# Side-chain replacements in a nanobody against a putative nickel-responsive regulator

The target is a putative nickel-responsive regulator from unclassified Candidatus Aminicenantes.

Target sequence: METVTRFSISVNSELLKKYDFLLKKIGYSNRSEAIRDLIRERLAQEEWQDSQKKVVAVLSLVYNHQTRELTEVLNRIQHRHVEAVIASMHIHLDEHNCLEVIILKGSASQVEKIAHELITTRNVKHGQLIKTTTGTDIP

Starting nanobody, numbered sequentially rather than by an antibody scheme: QVQLQESGGGLVQAGGSLRLSCAASGSGISLLLAGWYRQAPGKQREFVAISALEVLWYAGSVKGRFTISRDNAKNTVYLQMNSLEPEDTAVYYCNVNQRMKQYWGQGTQVTVSA

Predicted starting complex, target first:
């Protein structure tokens, strides 16, 4: 049985109204879900301060799918890091753009180095490393 | 190793709702990177929604109407489809990627009548 602690906070009404509106727009079903994610995100940011800690991240890359050689380069980089690349998915966004979504796990320094190598590959239009956690080290 | 079974498709009138389910079975199941795709007759399979950990992406045509979610305890991925339009008519496929391997379900038909 999972242990749960309940608490309450006082929040400025105008601030909370804006937050509630945001939560509905981005798809949270309730405040508790959103606050738990916020707490986890903040704790994950602290883990990323220690370059030796094991972290989890989502990397997104946007590039032109008509550049076949780029797809092969990106796949080759990922295969060189198979221990850190947990999963990857290639999505055709439109006629010209592909989205590559990659889940990375490893030390913060390792994950950041792999992400940097992928993002700086020639002809990658945009890349973003989203720092997160699976909850394994953060309850 | 991993087997995916979609369910929840069917015939619905425009403006209606459906909830698709994708149950994963097998050993070593991970739903960390999962998604939904669809293929209308005569068209290429297209991206609908994906979930990567807590990060979500939606196709522009379904954003605001569809919601992807998952229940790790049940090894199931969901697609809640609201405000359905005839253009949403397609076979919907579940996809899971783990250890750089893709697993696909058999698909479930969704038909939206005018």
């Amino acid at each position: 049985m999972e242990t749960v602690t309940r608490f309450s906070i006082s929040v400025n009404s105008e601030l909370l109204k804006k937050y509630d509106f945001l939560l509905k727009k981005i798809g949270y079903s309730n405040r508790s879900e959103a606050i738990r994610d916020l707490i986890r995100e903040r704790l994950a940011q602290e883990e990323w301060q220690d370059s030796q800690k094991k972290v989890v991240a989502v990397l997104s890359l946007v590039y032109n799918h008509q550049t076949r050689e780029l797809t092969e380069v990106l796949n080759r980089i990922q295969h060189r890091h198979v221990e850190a690349v947990i999963a990857s998915m290639h999505i055709h966004l439109d006629e010209h753009n592909c989205l590559e979504v990659i889940i990375l796990k490893g030390s913060a320094s390792q994950v950041e180095k792999i992400a940097h190598e992928l993002i700086t590959t020639r002809n990658v239009k945009h890349g973003q490393l989203i720092k997160t956690t699976t909850g394994t080290d953060i309850p | 190793q991993v087997q995916l079974q979609e369910s929840g498709g069917g015939l619905v009138q425009a403006g209606g709702s459906l909830r698709l389910s994708c149950a994963a079975s097998g050993s070593g199941i991970s739903l960390l990177l999962a998604g939904w795709y669809r293929q209308a007759p005569g068209k290429q399979r297209e991206f609908v929604a994906i979930s990567a950990l807590e990060v979500l992406w939606y196709a522009g045509s379904v954003k605001g109407r569809f919601t992807i979610s998952r229940d790790n305890a049940k090894n199931t991925v969901y697609l809640q489809m609201n405000s359905l339009e005839p253009e949403d008519t397609a076979v919907y496929y579940c996809n899971v990627n783990q250890r750089m391997k893709q697993y696909w379900g058999q698909g479930t038909q969704v038909t939206v009548s005018a």

All structures and binding effects described here are computed, and none has been measured.

## Round 1. M100F

The first replacement, M100F, is in the binder's CDR3, where methionine rests against target H79 and V85. Computed binding goes up, and the variant becomes the running best.

Phenylalanine keeps both partners and extends to Q78 and V82 on the target's helical surface. Binder R99 gains hydrogen bonds to the backbone of target V82 and V85, while binder N97 trades its hydrogen bond to target S88 for packing against M89. The broad, rigid ring probably covers this patch better than a flexible chain and steadies the loop.

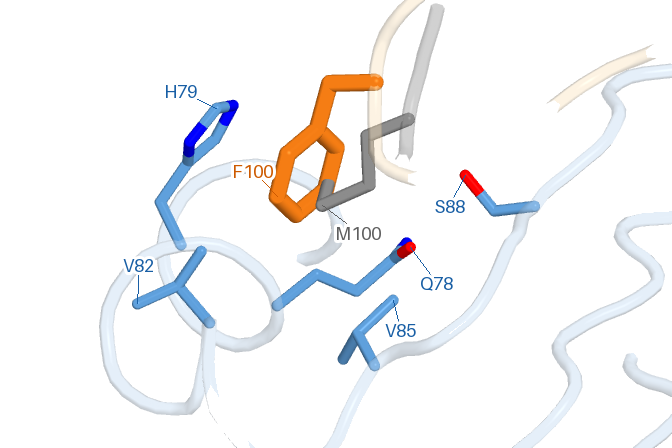
M100F beside target Q78, H79, V82, V85 and S88, with the old side chain gray, the new one orange and target residues blue. Dashes in these pictures mark polar contacts in a single prediction; the text follows the consensus of the predictions, so the two can differ.

## Round 2. L32M, A34L and G35N

L32M, A34L and G35N alter CDR1 together. Binder L32 only grazes target I86 and I103, as A34 and G35 do target M89. The result is a large predicted loss.

The variant cannot be placed reliably on the target. Larger side chains at 34 and 35 may crowd the interface or the nanobody's own core, but no replacement can be singled out.

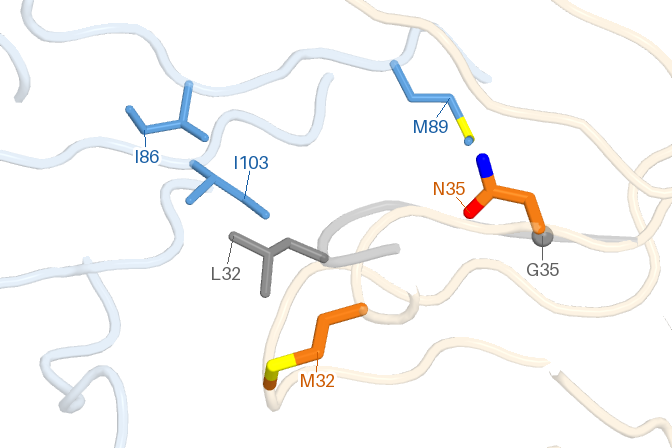
L32M and G35N, overlaid on the earlier design's pose, with target I86, M89 and I103.

## Round 3. F100N

F100N puts a small polar amide in place of the binder ring that covers target Q78, H79, V82 and V85. Predicted binding is much weaker.

The nanobody shifts, and asparagine merely brushes target A87 and S88. Binder N97 loses its packing against target S88 and M89, and binder R99 its hydrogen bond to target V82, although binder L53 picks up target T132. The ring appears to help position the surrounding loop.

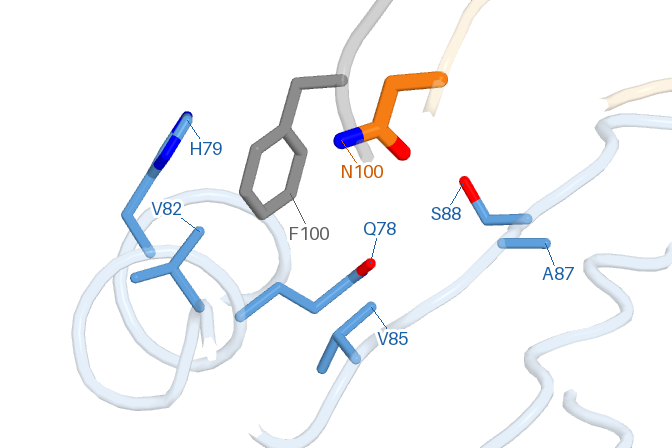
F100N with target Q78, H79, V82, V85, A87 and S88.

## Round 4. L33I

In CDR1, binder L33 lies against A87, S88 and M89 on a target strand. Its replacement by an isomer, L33I, comes out behind in the prediction.

Isoleucine keeps those partners and adds target V101 and I103, and binder L32 reaches target A87. However, binder L53, N97 and R99 lose interactions with target V56, S88 and V85, respectively. Branching next to the backbone may improve local packing at the expense of the wider fit.

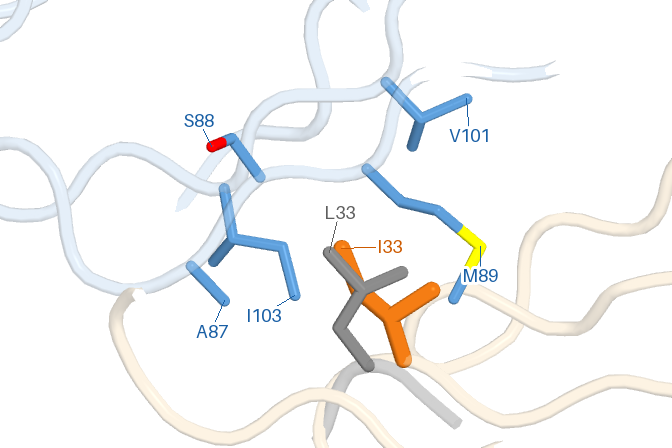
L33I among target A87, S88, M89, V101 and I103.

## Round 5. L33F, E54Y and R99I

This round combines L33F, E54Y and R99I. Binder L33 touches target A87, S88 and M89, and E54 in CDR2 has no stable partner. Binder R99 hydrogen-bonds to the backbone of target V82 and V85 and pairs its own backbone with I86. Computed binding goes down sharply.

No dependable complex emerges. Isoleucine cannot donate side-chain hydrogen bonds as arginine does, and phenylalanine may be too bulky at 33, but the effects cannot be separated.

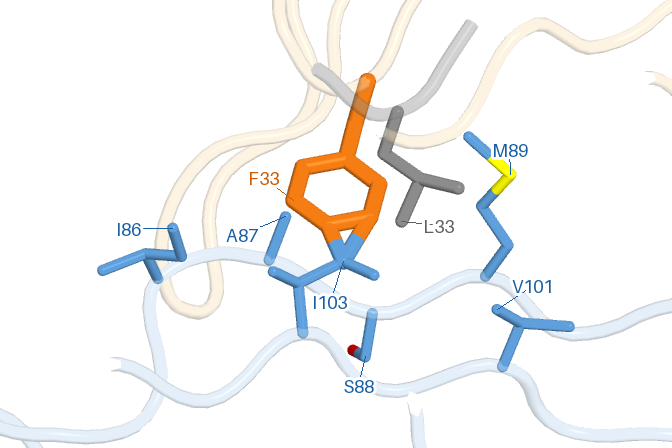
L33F with target I86, A87, S88, M89, V101 and I103.

## Round 6. N97S

N97S shortens a binder CDR3 residue that sits against target S88 and M89. The replacement is expected to help and joins F100 in the running best.

Serine hydrogen-bonds to the backbone of S88 while still touching M89. Binder R99 adds a backbone-to-backbone hydrogen bond with S88, and binder L33 and F47 gain target V101 and L93, respectively. The smaller side chain plausibly lets CDR3 settle closer to the target strand.

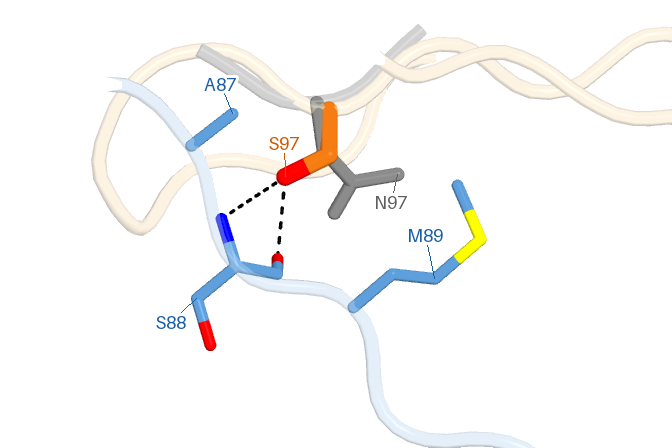
N97S next to target A87, S88 and M89.

## Round 7. L53H

L53H changes a binder CDR2 leucine that contacts target V56, V58 and I103. Predicted binding is weaker.

Histidine retains V56 but leaves V58 and I103, instead touching target T132 and hydrogen-bonding to the backbone of T133. Binder F47 loses target L93, and binder R99 its bond to target V85. The new polar interaction apparently does not repay the loss of leucine's fit on an aliphatic patch.

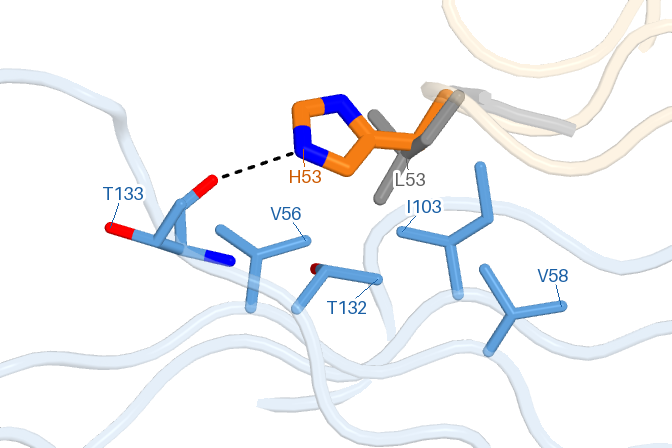
L53H with target V56, V58, I103, T132 and T133.

## Round 8. S30P, A52T and S97N

S30P, A52T and S97N change one residue in each CDR. Binder S30 makes no lasting contact, A52 nestles against target V58 and I103, and binder S97 bonds to target S88 and touches M89. The combination comes out far behind in the prediction.

Its placement is too uncertain to assign contacts. S97N undoes round 6, yet earlier designs had a defined pose with asparagine there. A backbone constrained by proline, or crowding by threonine, may therefore contribute.

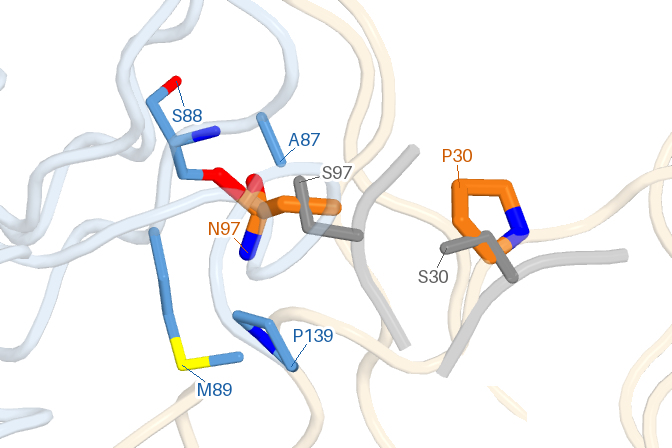
S97N and S30P with target A87, S88, M89 and P139.

## Round 9. F100S

With F100S, a short hydroxyl-bearing side chain replaces the binder ring lying on target Q78, H79, V82 and V85. This brings a predicted loss.

Serine finds no stable partner. Binder R99 loses its bond to target V82, and binder F47 and A52 separate from target L93 and I103, respectively. Serine is probably too short to reach the helical patch, so what suits position 97 does not transfer to 100.

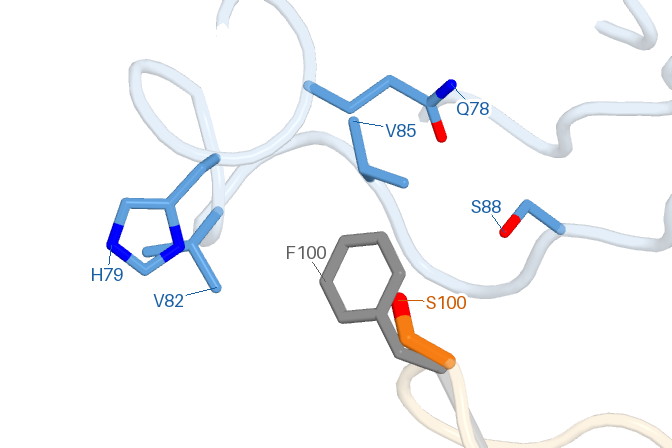
F100S beside target Q78, H79, V82, V85 and S88.

## Round 10. S30I, L33M and N95V

S30I, L33M and N95V are made together. Binder S30 has no steady partner, L33 contacts target A87, S88, M89 and V101, and binder N95 in CDR3 scarcely reaches M89. Predicted binding is stronger, and all three replacements enter the running best.

Methionine keeps leucine's partners and extends to target I102 and I103. Valine packs against target M89, as binder Y37, Q102 and W104 now do, while I30 still makes no steady contact. A longer reach at 33 and a more hydrophobic enclosure for M89 are both plausible causes, though neither is isolated here.

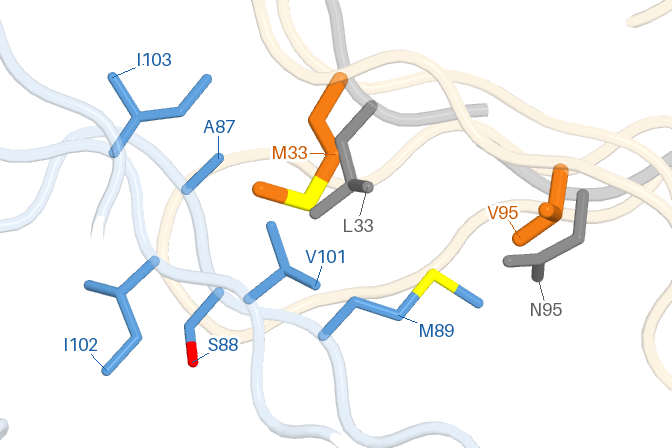
L33M and N95V with target A87, S88, M89, V101, I102 and I103.

## Round 11. Q98K

Q98K adds a positive charge to the binder's CDR3, where glutamine lightly touches target I86 and A87. Computed binding is essentially unchanged, and the running best keeps glutamine.

Lysine only skims I86, which suggests that this side chain contributes little despite its closely engaged neighbours.

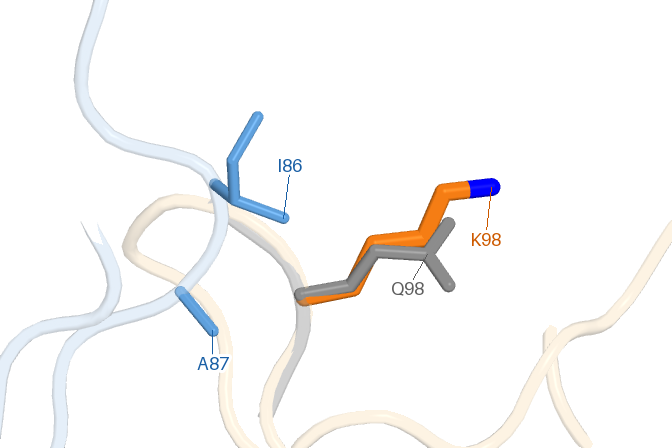
Q98K near target I86 and A87.

## Round 12. M33A

M33A trims the binder methionine that spans target A87 to M89 on one strand and V101 to I103 on another. The replacement is expected to hurt.

Alanine retains only M89. Binder Y37 and Q102 lose their packing on that residue, and Q102 also loses a hydrogen bond to the backbone of target S88. A side chain long enough to bridge the strands seems valuable, although this comparison does not rank methionine against leucine.

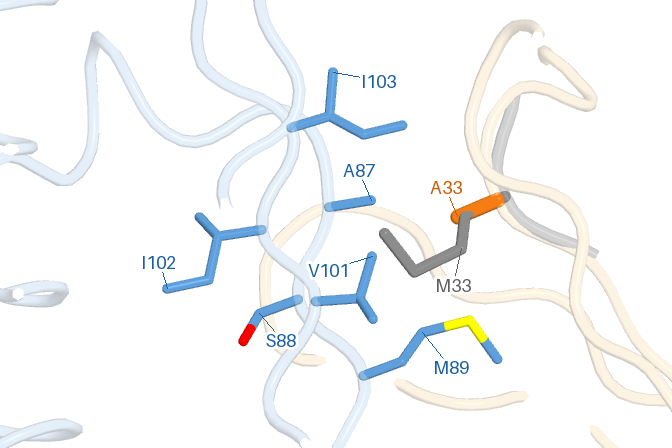
M33A among target A87, S88, M89, V101, I102 and I103.

## Round 13. I50F, A52P and S97H

The next replacements are I50F, A52P and S97H. In the binder's CDR2, I50 contacts target M89 and I91, and A52 contacts target V58 and I103. Binder S97 bonds to target S88 and touches M89. Predicted binding is far weaker.

No trustworthy pose is found, so contacts cannot explain the result. Rings at 50 and 97 could overfill tight spaces, and proline could distort CDR2.

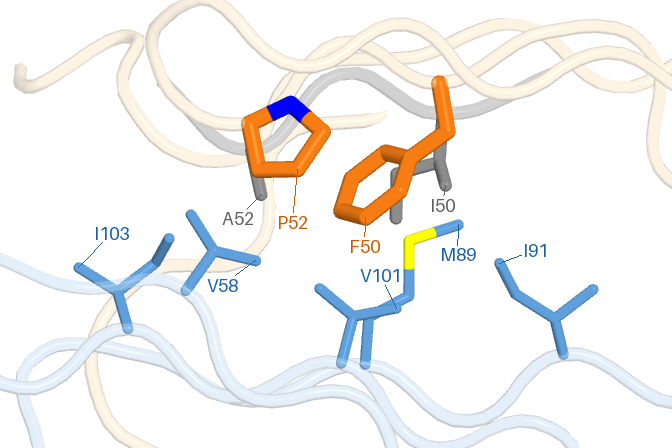
A52P and I50F with target V58, M89, I91, V101 and I103.

## Round 14. Q98E

Q98E places a negative charge where binder glutamine grazes target I86 and A87. The variant comes out about level in the prediction and is not carried forward.

Glutamate makes only marginal contact with I86. Since either charge is tolerated, the side chain probably faces mostly toward solvent.

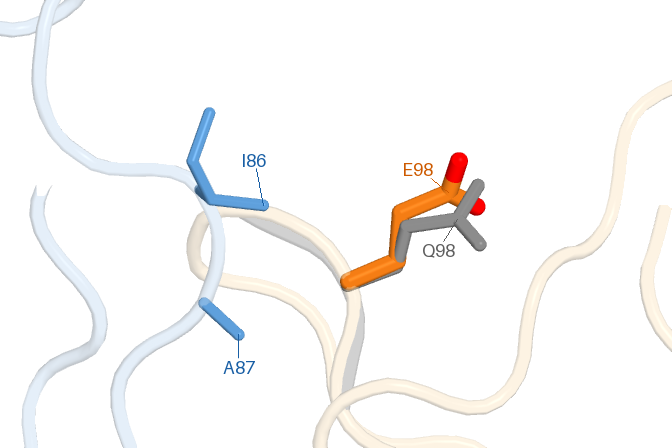
Q98E near target I86 and A87.

## Round 15. F100R

F100R substitutes a long, charged side chain for the binder ring, which in the running best touches target S88 as well as Q78, H79, V82 and V85. Computed binding goes down.

Arginine packs only against V85. Binder R99 loses its bonds to target V82 and V85, and binder Y37 loses target M89. Length alone seems a poor substitute for a flat, nonpolar face.

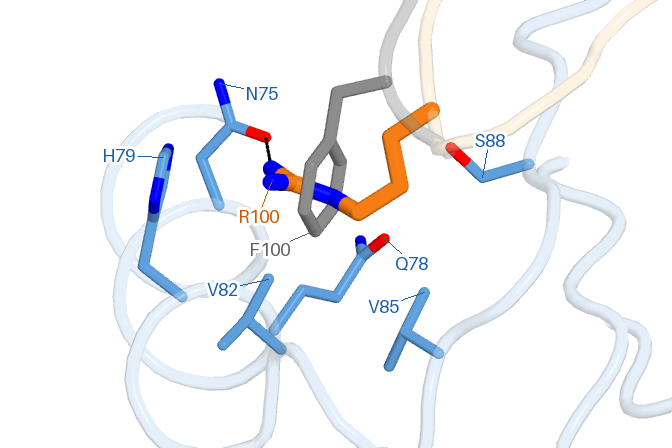
F100R with target N75, Q78, H79, V82, V85 and S88.

## Round 16. L53F, R99Y and F100L

This variant carries L53F, R99Y and F100L. Binder L53 contacts target V56, V58 and I103. Binder R99 bonds to the target backbone at V82, V85, I86 and S88, and F100 covers the patch around target H79 and V82. A large predicted loss follows.

F53 gives up V58, and L100 holds only H79 and V85. Y99 packs against I86 and keeps that backbone pairing but loses the other hydrogen bonds. Binder Y37 and W104 also leave target M89. A loosened CDR3 is a likely cause, though each replacement's share is unknown.

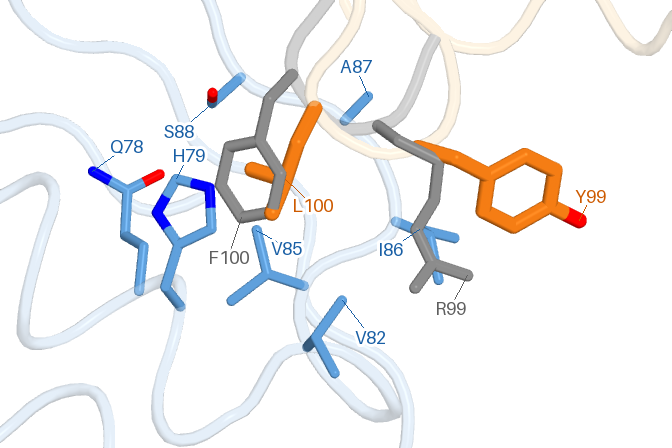
F100L and R99Y with target Q78, H79, V82, V85, I86, A87 and S88.

## Round 17. A52G

A52G removes the binder methyl group that rests on target V58 and I103. The variant comes out behind in the prediction.

Glycine hardly reaches either residue, and no other contacts change. The methyl probably fills a small hydrophobic space, and glycine may also make CDR2 more flexible.

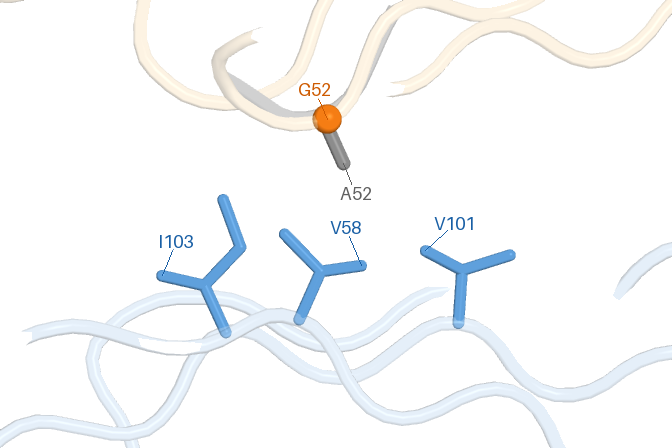
A52G beside target V58, V101 and I103.

## Round 18. F100H

F100H offers a smaller, more polar ring where binder phenylalanine contacts target Q78, H79, V82, V85 and S88. Predicted binding is weaker.

Histidine keeps only V82 and V85, and binder R99 loses its hydrogen bonds to both. Binder Y37 leaves target M89, while binder L32 and L53 gain target I86 and I138, respectively. The patch appears to reward phenylalanine's size and hydrophobicity beyond aromatic character alone.

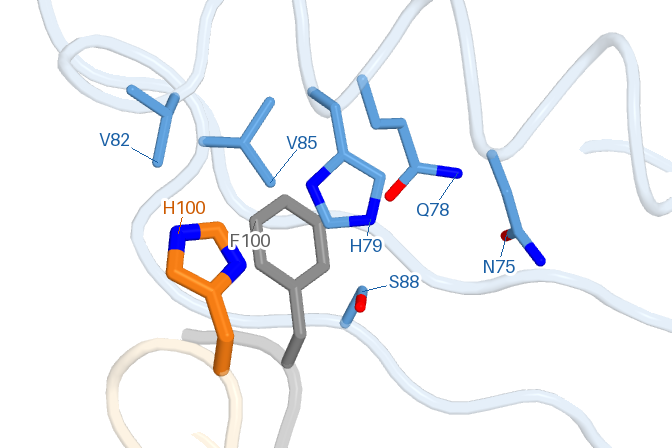
F100H with target N75, Q78, H79, V82, V85 and S88.

## The best design and what the target favors

The overall best is the design from round 10. It carries S30I, L33M, N95V, N97S and M100F, and its predicted binding is far stronger than that of the start, with a confidently modelled interface.

Final sequence: QVQLQESGGGLVQAGGSLRLSCAASGSGIILLMAGWYRQAPGKQREFVAISALEVLWYAGSVKGRFTISRDNAKNTVYLQMNSLEPEDTAVYYCVVSQRFKQYWGQGTQVTVSA

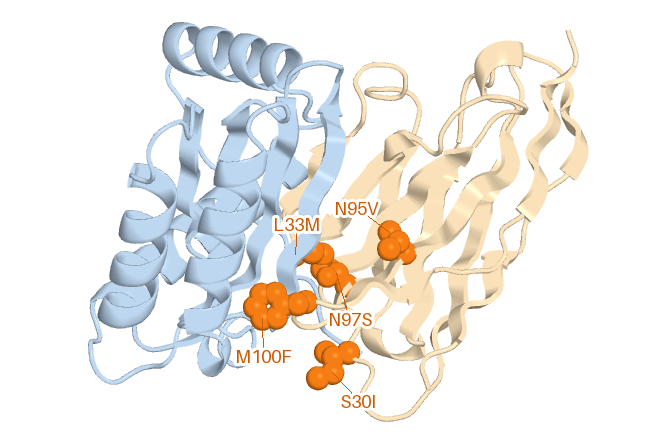
The final complex, with the target pale blue, the binder pale orange and side chains that differ from the start as orange spheres.

The predictions favor a binder that covers the target's strands with hydrophobic side chains while CDR3 hydrogen-bonds to the target backbone. At binder position 100, phenylalanine suits the patch of target Q78, H79, V82 and V85 better than methionine, asparagine, serine, arginine or histidine. Serine is preferred over asparagine at 97, beside target S88. Binder R99 bonds to the backbone of target V82, V85, I86 and S88, though it is never replaced alone. Position 98 accepts either charge without predicted benefit.

On the strands, the favored design has a long, flexible, nonpolar methionine at 33, and it surrounds target M89 with binder Y37, I50, V95, Q102 and W104. The predicted gain from M33 and V95 is shown only jointly, together with I30. Near target V58 and I103, alanine is preferred over glycine at binder 52, and leucine over histidine at 53. Binder F47, V55 and W57 complete the hydrophobic surface but remain untested.

The predictions argue against polar or charged residues at binder 53 and 100, against shortening 33 or 52, and against isoleucine at 33 despite its extra local contacts. Combinations that add bulk at small interface residues such as binder A34, G35, A52 and S97 also fare poorly, although the replacements responsible remain unresolved.